# Substitutions in a minibinder against methylenetetrahydrofolate reductase, mutant by mutant

Target, methylenetetrahydrofolate reductase (NADH) from Actinomycetota, possibly one domain of it: MPVENPTISFEFFPPKDELGEMQLWQAIDALHSINPDFVSVTYGAGGSTRDRTVRIACEIYERAGFRTIAHLTCVGSTREELKEILLHYKESGISDVLALRGDPVDGPTAPWTATVGGLDHAEQLVELASEVGDFTIGVAAFPDIHPASNGNFEQDIEVLLRKERAGATFAITQFVFDSQSYARLVETLKERGSALTIYPGIMPVTNHRQIKRMIELSGGHMPAKILEKFDRFQDDPESVKSLGIEVATQICEEVYLTGAEGFHFYTLNSATATAQVIGNLSMYAR
Starting minibinder, 93 residues: DDDSAEEILDILYEIADAAMDRDIKGFKEAAKELVDRLSDSSGGDSDFTDKFSSPLDDVLDDEFDDDDDDDDEEDLIFLYFILYQFVIRYLSY

Folding the sequences together gives this model.
Amino acid sequence: MPVENPTISFEFFPPKDELGEMQLWQAIDALHSINPDFVSVTYGAGGSTRDRTVRIACEIYERAGFRTIAHLTCVGSTREELKEILLHYKESGISDVLALRGDPVDGPTAPWTATVGGLDHAEQLVELASEVGDFTIGVAAFPDIHPASNGNFEQDIEVLLRKERAGATFAITQFVFDSQSYARLVETLKERGSALTIYPGIMPVTNHRQIKRMIELSGGHMPAKILEKFDRFQDDPESVKSLGIEVATQICEEVYLTGAEGFHFYTLNSATATAQVIGNLSMYAR
Amino acid sequence: DDDSAEEILDILYEIADAAMDRDIKGFKEAAKELVDRLSDSSGGDSDFTDKFSSPLDDVLDDEFDDDDDDDDEEDLIFLYFILYQFVIRYLSY
């Protein structure tokens, strides 16, 4: 049976310049009345970008008052550097992290090996976070997978189960192309005894060019019927936008029927399409 | 290995910087380098080539061969986000 009052969450990316920060805060302001259950900031590239991600995550928590999930990766960081980041999050009031674990040294089945002076496994990241504060830890999940990436859905499941055993309690998926991919992921995890809460990632795509790129890069996981619908309106940007919102809305309704406990929206720092999808959803209607 | 993961993340960081700087040439060069590194790690898997690296090369080449100066920064940000998701998936093993 579907969950009563499923959660709503938003993901933003850390902009590089003042214009981008203005656009970010305009989107946050426009989404404020929806009262999201949490927000998150995509982990940025490199040194100064990493600092931007930390700063923006803390500012959102402080200024907007939203529960904020901060991204963290073990790759390329010493234990001391990770501890400093976690202390900064704790001092800022952030108690939720999304762990973006690095790769194993000897391939997909080998134990992860840390940077010299860093951490070996997600368990060690959990232990470090627990030493610093009482962090809740989430991970990324992958609904149905581009064959070229790994070609092995069962391997994705085993990785998630290992992260759950290490202390993760929730996961946020890559954006869902097809509701059946989400359903398959959740059902398989449940069959394997997982207690993870799996939030489906939703990204409304309202531009014909972006839809074509998404389909081309999906590895055949997006139904051709979706492209056919968008192609009929390729010379009518408003119809493409409306159809994109409708498609995202339908995906939300379908994953909800499979037991989704909430929706995680990838906003790309723009409020309009996300707000329209949420306004269309039947489980929030009065 | 550790060096490989850091190199892939560094290239991803270059892609992000290029996208935010609206540097189409830099974006294209870094994205193709990322594909090359991921292709090397896959050992030349034909599914990786057919389903990911070749389609990505086509998207990058066609998009910028039209010389459409109306291309917006949001298209580069969109592609960066797609690549980011694939890299995070790859690094999750």
């Amino acid at each position: 049976m579907p969950v009563e009052n499923p959660t709503i969450s938003f993901e933003f990316f850390p902009p590089k310049d003042e214009l981008g920060e203005m656009q970010l805060w305009q989107a946050i302001d426009a989404l404020h009345s929806i009262n999201p259950d949490f927000v998150s900031v995509t982990y940025g590239a490199g040194g100064s970008t990493r600092d931007r991600t930390v700063r923006i995550a803390c500012e959102i928590y402080e200024r907007a008052g939203f529960r904020t999930i901060a991204h963290l990766t073990c790759v390329g960081s010493t234990r001391e550097e990770l501890k400093e980041i976690l202390l900064h999050y704790k001092e800022s009031g952030i108690s939720d992290v999304l762990a973006l674990r690095g790769d194993p040294v000897d391939g997909p089945t080998a134990p992860w090996t840390a940077t010299v002076g860093g951490l070996d496994h997600a368990e060690q990241l959990v232990e470090l976070a627990s030493e610093v504060g009482d962090f809740t830890i989430g991970v990324a999940a992958f609904p149905d997978i581009h064959p070229a990436s790994n070609g092995n859905f069962e391997q994705d499941i085993e990785v998630l189960l290992r992260k759950e055993r290490a202390g993760a309690t929730f996961a946020i998926t890559q954006f869902v192309f097809d509701s059946q991919s989400y359903a398959r992921l959740v059902e398989t995890l449940k069959e394997r005894g997982s207690a993870l809460t799996i939030y489906p990632g939703i990204m409304p795509v309202t531009n014909h060019r972006q839809i074509k790129r998404m389909i081309e890069l999906s590895g055949g996981h997006m139904p051709a019927k979706i492209l056919e619908k968008f192609d009929r309106f390729q010379d009518d940007p408003e119809s493409v936008k409306s159809l994109g919102i409708e498609v995202a809305t339908q995906i939300c309704e379908e994953v909800y029927l499979t037991g989704a406990e909430g929706f995680h929206f990838y906003t790309l720092n723009s409020a309009t399409a996300t707000a329209q999808v949420i306004g269309n959803l039947s489980m929030y209607a009065r | 290995d550790d060096d490989s993961a850091e190199e892939i993340l560094d290239i991803l960081y270059e892609i992000a910087d290029a996208a935010m700087d609206r540097d189409i040439k830099g974006f294209k060069e870094a994205a193709k380098e990322l594909v090359d590194r991921l292709s090397d790690s896959s050992g030349g898997d034909s599914d990786f080539t057919d389903k990911f690296s070749s389609p990505l090369d086509d998207v990058l080449d066609d998009e910028f061969d039209d010389d459409d100066d109306d291309d917006d920064e949001e298209d580069l940000i969109f592609l960066y986000f797609i690549l980011y998701q694939f890299v995070i998936r790859y690094l999750s093993y």

The target is an enzyme of folate metabolism. Every structure and every binding outcome below was computed, and nothing was measured in a lab.

The site on the target has three neighbouring parts. One is a loop region with F13, P14, P15 and K16, next to T42 to G46 and T49. The second is greasy but ringed with charge: M203, V205, M214, L217 and F175, with R209 and R213 alongside. The third runs from F142 through P147 to D156.

The binder covers these with helices 1, 3 and 4. In helix 1, D21 paired with target K16 and M20 sat on F13. In helix 3, L56 lay on L217, and E63 paired with R213. Helix 4 did most of the work, with F78 and F81 on the greasy part and R89 and Y93 near D156. Each mutant was compared with the reference, the best design so far, and replaced it only if predicted to bind better.

## 1. V59I/D71N

Predicted affinity for the target after V59I/D71N: improved, so this mutant became the reference. V59, in helix 3, had rested on target R213; I59 touched both R213 and L217. D71, in the loop before helix 4, gave up a salt bridge with R209, and N71 formed an H-bond to R213 instead. The extra carbon of isoleucine probably helped by covering more of L217, though the two substitutions were not separated.

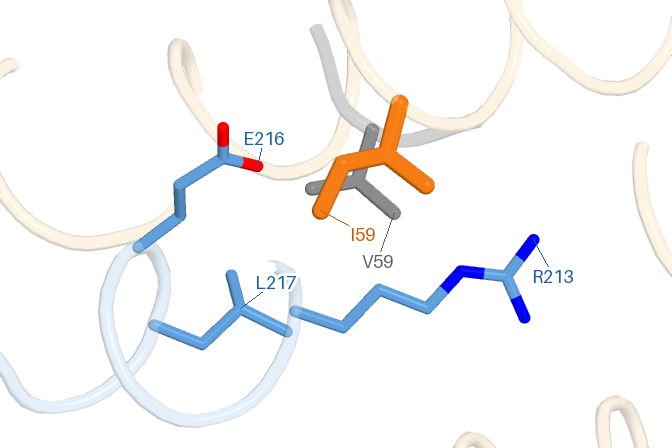
Close-up of V59I, with the old side chain in gray, the new one in orange and target residues R213, E216 and L217 in blue. Each close-up shows one of several predicted models, with close polar atoms joined by dashes; some don't hold up in repeat predictions, and the text doesn't count them.

## 2. D2E/Y84K

Tried D2E/Y84K; binding to the target dropped sharply, per model, and the reference stayed. D2, near the binder's start, had only grazed target P104, and E2 made no lasting contact. Y84, in helix 4, had its ring against T42. K84 swapped that for H-bonds to T42 and to the backbone of Y43. Losing the aromatic surface may have cost more than the new H-bonds returned, but the contacts don't account for so large a drop.

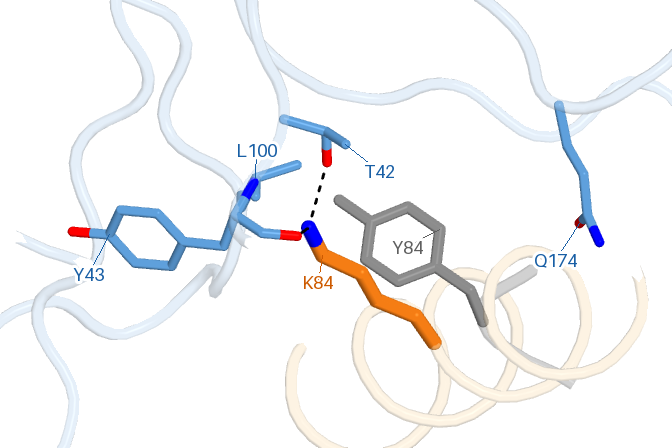
Close-up of Y84K with target residues T42, Y43, L100 and Q174.

## 3. Y13F/L91I

Scored Y13F/L91I against the reference. Predicted verdict: loss, so it was not kept. Y13, in helix 1, had packed against target T49; F13, without the hydroxyl, leaned on A45. At position 91 in helix 4, the backbone H-bond to R101 survived, but the one to G102 did not. That missing H-bond may be part of the reason, although the pair doesn't show which substitution was at fault.

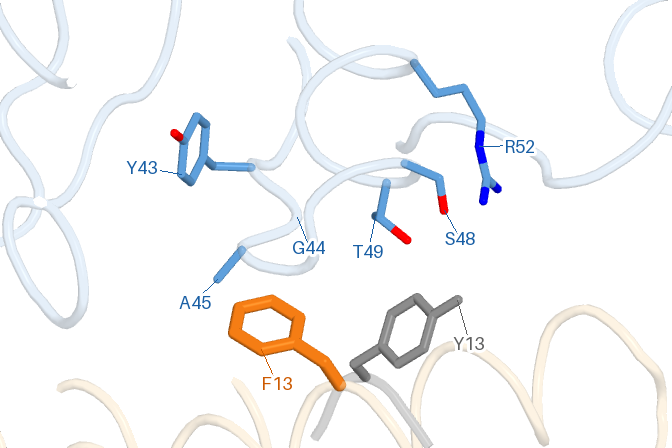
Close-up of Y13F with target residues Y43, G44, A45, S48, T49 and R52.

## 4. Y13F/D21N

The reference was changed by Y13F/D21N, and what followed for predicted binding was impairment; the reference stood. F13 made more contacts than Y13 this time, touching target P14, Y43, G44, T49 and R52. D21, also in helix 1, had held a salt bridge with K16. N21 is neutral and lost it, coming near only the binder's own D17. The lost charge pairing is the likeliest cause, since the phenylalanine was well packed.

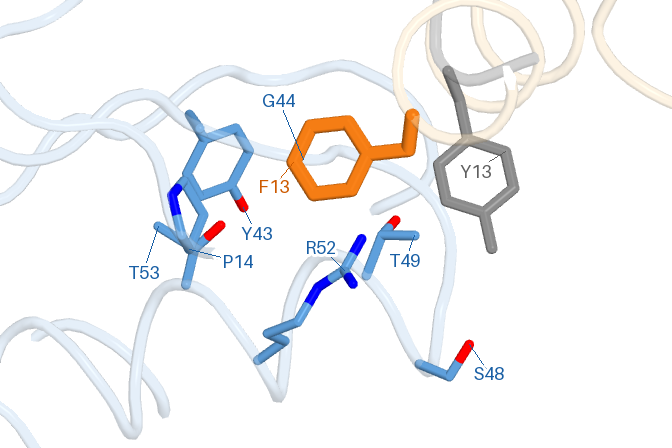
Close-up of Y13F with target residues P14, Y43, G44, S48, T49, R52 and T53.

## 5. I77W/L91A

With I77W/L91A in the reference, the complex was predicted to be far less stable, and the mutant was dropped. I77, in helix 4, sat on target F13, and W77 reached both F13 and P14. A91 lost both backbone H-bonds that L91 had made, to R101 and G102. The binder also settled differently on the target, and L9 and Y13 lost their contacts with A45 and T49. The bulk of tryptophan may have forced that shift, but L91A could have contributed as well.

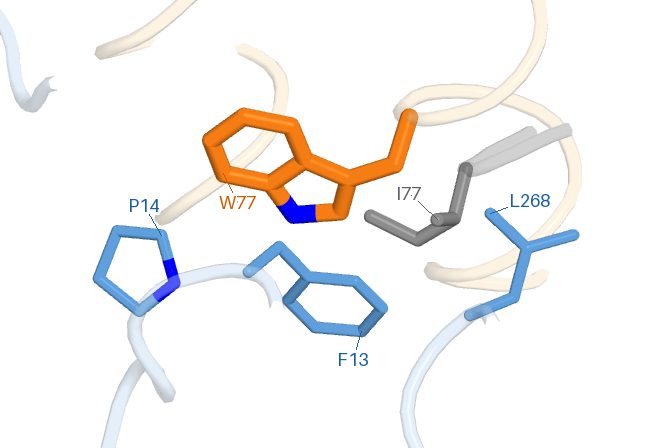
Close-up of I77W with target residues F13, P14 and L268.

## 6. Y13F/D45E/S46N

Predicted affinity for the target after Y13F/D45E/S46N: unchanged, so the reference was kept. F13 packed on target A45 and R52 in place of T49. In the loop before helix 3, E45 lost a faint approach to P147, while N46 came no closer than a graze of T109. Phenylalanine at 13 was evidently tolerable in this company, probably because the aromatic ring still had a surface to lie on.

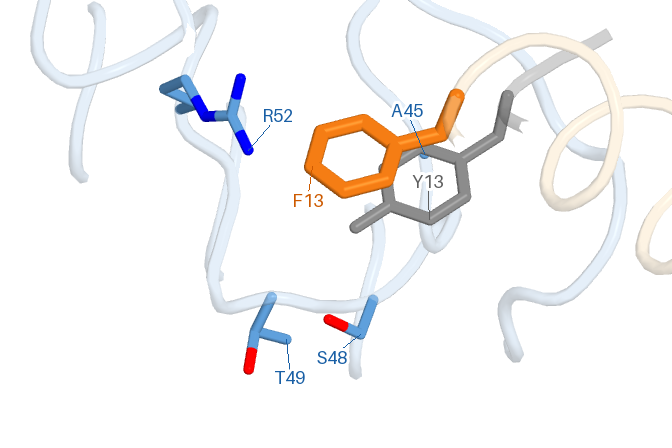
Close-up of Y13F with target residues A45, S48, T49 and R52.

## 7. P55V/L91Y

Tried P55V/L91Y; binding to the target fell, per model, and the reference remained. In helix 3, V55 packed more firmly than P55 on target E216 and L217. In helix 4, Y91 lost the backbone H-bonds to R101 and G102 and lay against D103, P104, G107 and P108 instead. Tyrosine is much larger than leucine, and making room for it may have cost more than its new contacts gave. The substitutions were not tested apart.

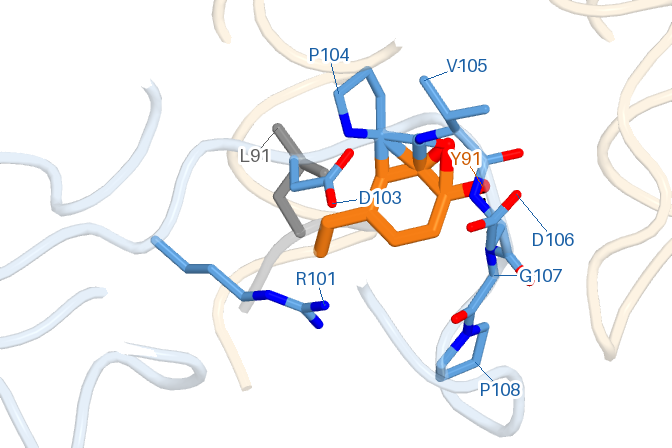
Close-up of L91Y with target residues R101, D103, P104, V105, D106, G107 and P108.

## 8. N71E/Y90F

Scored N71E/Y90F next. Predicted verdict: loss, with no change of reference. E71 replaced the H-bond of N71 to target R213 with salt bridges to both R209 and R213, which looks favourable on paper. Y90, in helix 4, had packed on P108, and F90 moved to A148. The lost contact with P108 is one possible reason, but the contacts don't settle it.

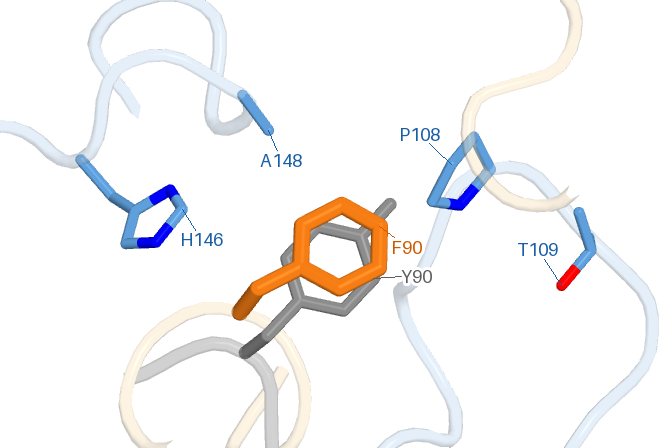
Close-up of Y90F with target residues P108, T109, H146 and A148.

## 9. L56D/R89Y/S92W

The reference was altered by L56D/R89Y/S92W, and the computed effect on binding was severe impairment; nothing was carried forward. In the reference, L56 in helix 3 lay on target L217. In helix 4, R89 packed on F142 and S149 and paired with D156, while S92 touched F142 and made a backbone H-bond to K163. The mutant gave no complex reliable enough to read new contacts from. An acid in place of a leucine facing L217 is a plausible problem, but blame can't be divided among the three.

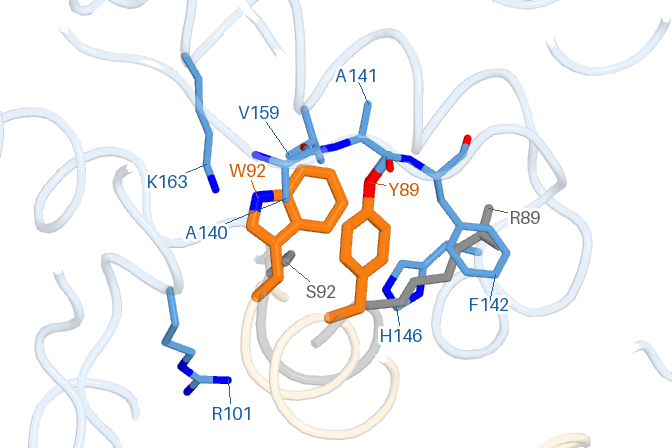
Close-up of R89Y and S92W with target residues R101, A140, A141, F142, H146, V159 and K163.

## 10. Y13Q/D45N/L56Q

With Y13Q/D45N/L56Q in place, the modelled complex was less stable than the reference, which stayed. Q13 did well by its contacts, with side-chain H-bonds to target T49 and to the backbone of A45. N45 lost a marginal contact with P147. Q56 no longer touched L217, and the binder shifted on the target. A polar amide is a poor replacement for leucine beside L217, which may explain much of this, though three substitutions came together.

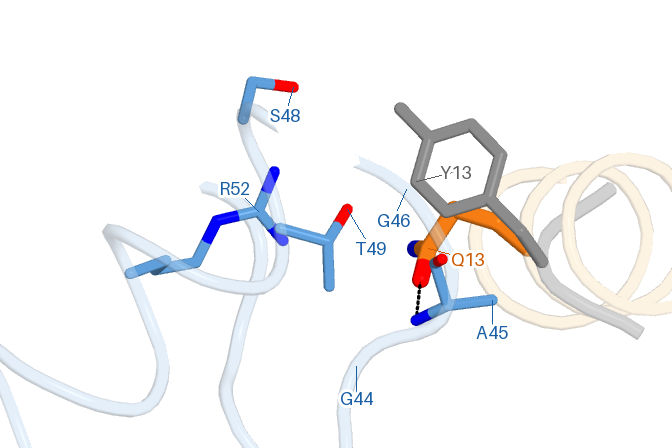
Close-up of Y13Q with target residues G44, A45, G46, S48, T49 and R52.

## 11. F81E/Y84K

Predicted affinity for the target after F81E/Y84K: unchanged, and the reference was retained. Both positions are in helix 4. E81 still lay against target M203 and L268, as F81 had. K84 kept its contact with T42 and added a salt bridge with E11, which it had not made in mutant 2. That charge pair may have offset what the two lost aromatic rings had supplied.

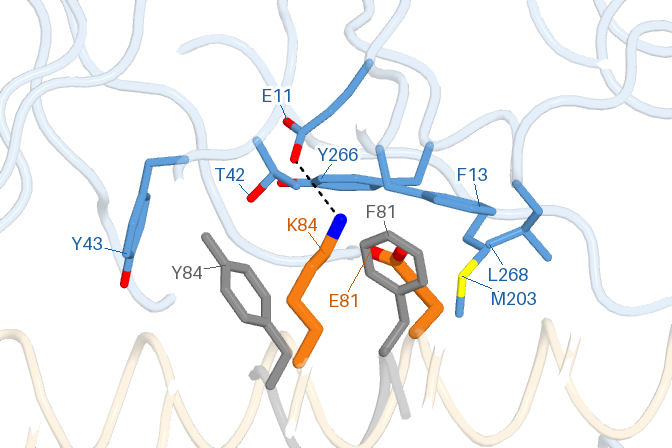
Close-up of F81E and Y84K with target residues E11, F13, T42, Y43, M203, Y266 and L268.

## 12. I77L/I82L

Tried I77L/I82L; binding to the target declined, per model, so the reference held. L77 still packed on target F13. L82 kept F175 and L217 and added R213 and M214. Nearby, Q85 lost F175 and F86 lost L217. Leucine is as greasy as isoleucine but shaped differently, which may have disturbed those neighbours; the direct contacts alone don't explain the result.

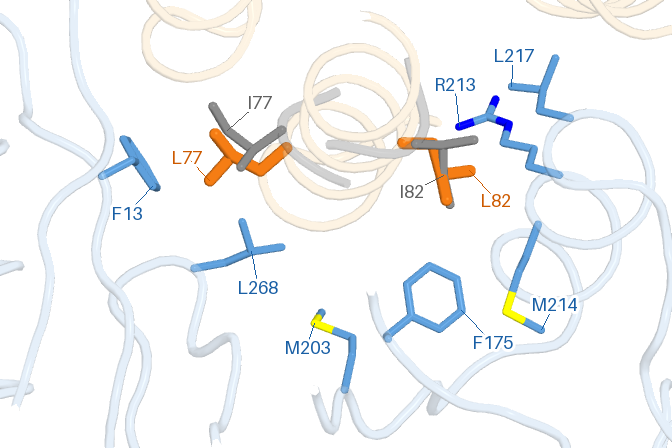
Close-up of I82L and I77L with target residues F13, F175, M203, R213, M214, L217 and L268.

## 13. Y84F/F86Y

Scored Y84F/F86Y. Predicted verdict: loss, and the reference was unchanged. F84 kept target T42 and added Y43. F86, also in helix 4, had packed on H146 and L217; Y86 kept H146 but exchanged L217 for A148. Adding a polar hydroxyl at 86 probably suited the greasy L217 poorly. Contacts from L9, Y13 and Y90 also disappeared, so the cause remains shared.

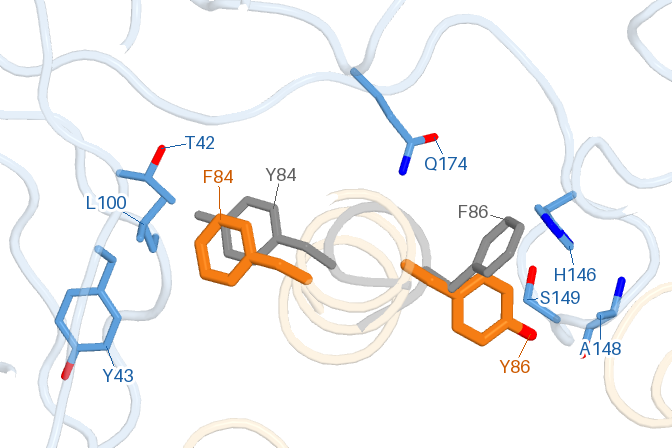
Close-up of F86Y and Y84F with target residues T42, Y43, L100, H146, A148, S149 and Q174.

## 14. T49I/P55R

The reference was changed by T49I/P55R, and what followed for predicted binding was enhancement; this mutant became the new reference. Position 49 in helix 3 touched nothing on the target before or after. P55 had only skimmed E216 and L217, whereas the side chain of R55 formed an H-bond to the backbone of E216. That H-bond is the likeliest source of the gain, although an indirect effect of I49 can't be excluded. The salt bridge between R89 and target D156 was lost without spoiling the result.

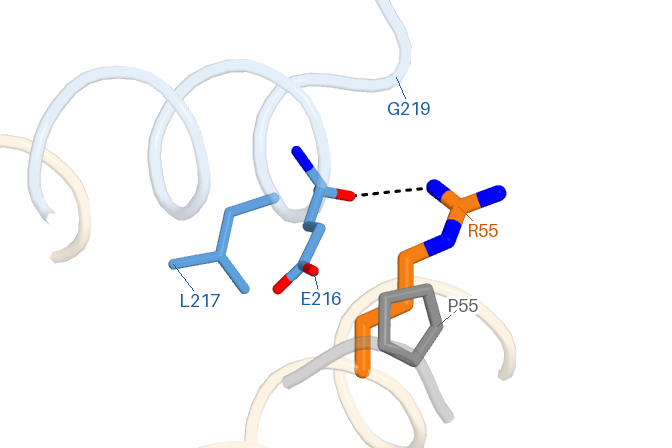
Close-up of P55R with target residues E216, L217 and G219.

## 15. S41L/D58K/R89V

With S41L/D58K/R89V added, the complex was predicted to be more stable than the reference, and the mutant took its place. Positions 41 (helix 2) and 58 (helix 3) touched nothing on the target, before or after. R89 had packed on F142, H146, P147 and Q174, with side-chain H-bonds to the backbone of D144 and I145. V89 gave up those H-bonds but kept all four packing contacts and the backbone H-bond to H146. A small greasy side chain probably suits F142 and P147 better than a charged one, but the other two substitutions may have helped indirectly.

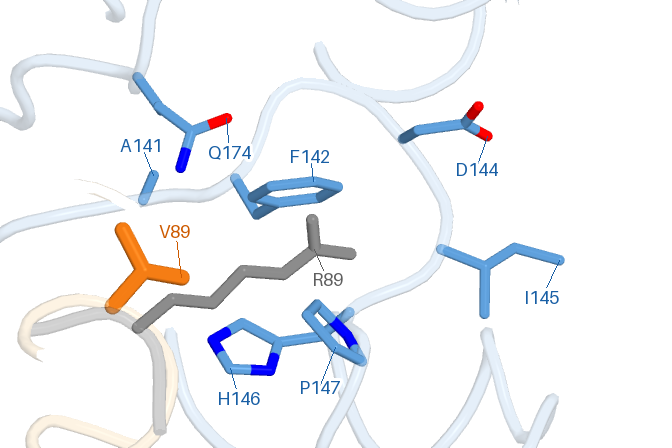
Close-up of R89V with target residues A141, F142, D144, I145, H146, P147 and Q174.

## 16. D2E/M20F/F78L

Predicted affinity for the target after D2E/M20F/F78L: reduced, so the reference stayed. Position 2 had no target contact either way. F20, in helix 1, kept F13 and K16 but lost P15. F78, in helix 4, had packed on M203, V205, Q210 and M214; L78 kept only M203 and Q210 and picked up L268. Leucine is smaller than phenylalanine and probably covered this greasy patch less well, with M20F a possible contributor.

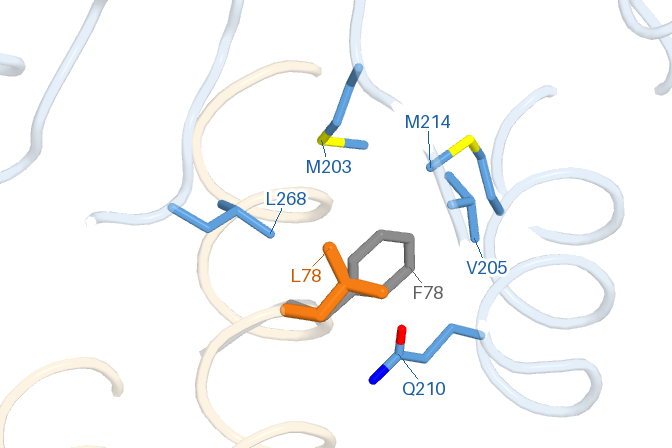
Close-up of F78L with target residues M203, V205, Q210, M214 and L268.

## 17. S46N/N71E

Tried S46N/N71E; binding to the target held steady, per model, and the reference was kept. The side chain of N46 formed an H-bond to the backbone of target P147. E71 again traded an H-bond to R213 for salt bridges with R209 and R213. Binder acids at 63, 70 and 75 already served these arginines, so another may have had little to add.

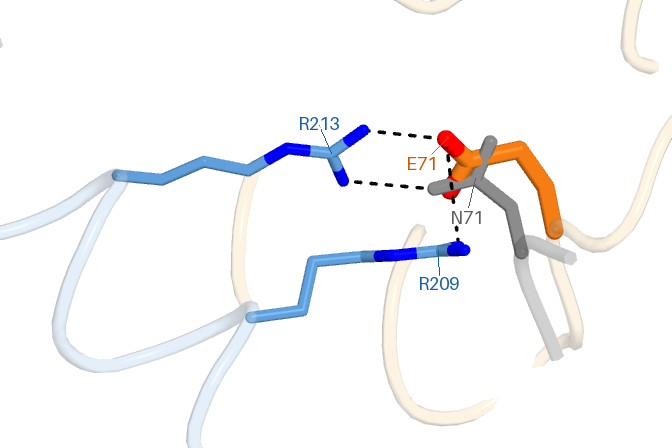
Close-up of N71E with target residues R209 and R213.

## The best design

The best design was mutant 15, which carries V59I, D71N, T49I, P55R, S41L, D58K and R89V. It was predicted to bind far better than the starting minibinder.

Final design: DDDSAEEILDILYEIADAAMDRDIKGFKEAAKELVDRLSDLSGGDSDFIDKFSSRLDKILDDEFDDDDDDNDEEDLIFLYFILYQFVIVYLSY

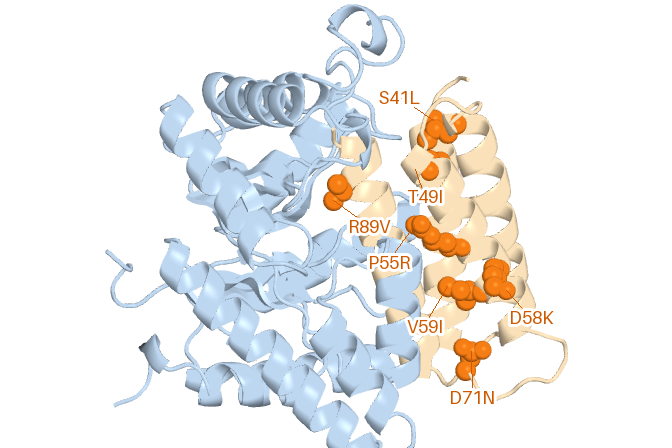
The whole final complex, with the target in pale blue, the binder in pale orange and the side chains that differ from the start shown as orange spheres.

## What this target wants from a binder

On the greasy patch, the predictions favor a large aromatic at 78 against M203, V205 and M214, and isoleucine at 59 and 82 near L217. Position 56 seems to want a greasy residue too, since both polar replacements came in losing sets. Position 86 did better as phenylalanine than as tyrosine. All of this rests on combined substitutions.

Around that patch, charge and H-bonds matter. Acids at 63, 70 and 75 serve R209 and R213, and asparagine is enough at 71, where glutamate brought no gain. Arginine at 55 can reach the backbone of E216. In helix 1, the acid at 21 is worth keeping for K16.

Near F142 and P147, a small greasy residue at 89 looks better than arginine. Leucine is the safest choice at 91, where isoleucine, alanine and tyrosine all appeared in losing mutants. Isoleucine at 77 suits F13, and neither tryptophan nor leucine improved on it.

Some positions remain open. Phenylalanine at 13 was neutral in one set and part of a loss in two others, and lysine at 84 ranged from neutral to very poor. What to avoid is clearer: polar groups facing L217, oversized side chains where the fit is already close, and the loss of the charge pair with K16.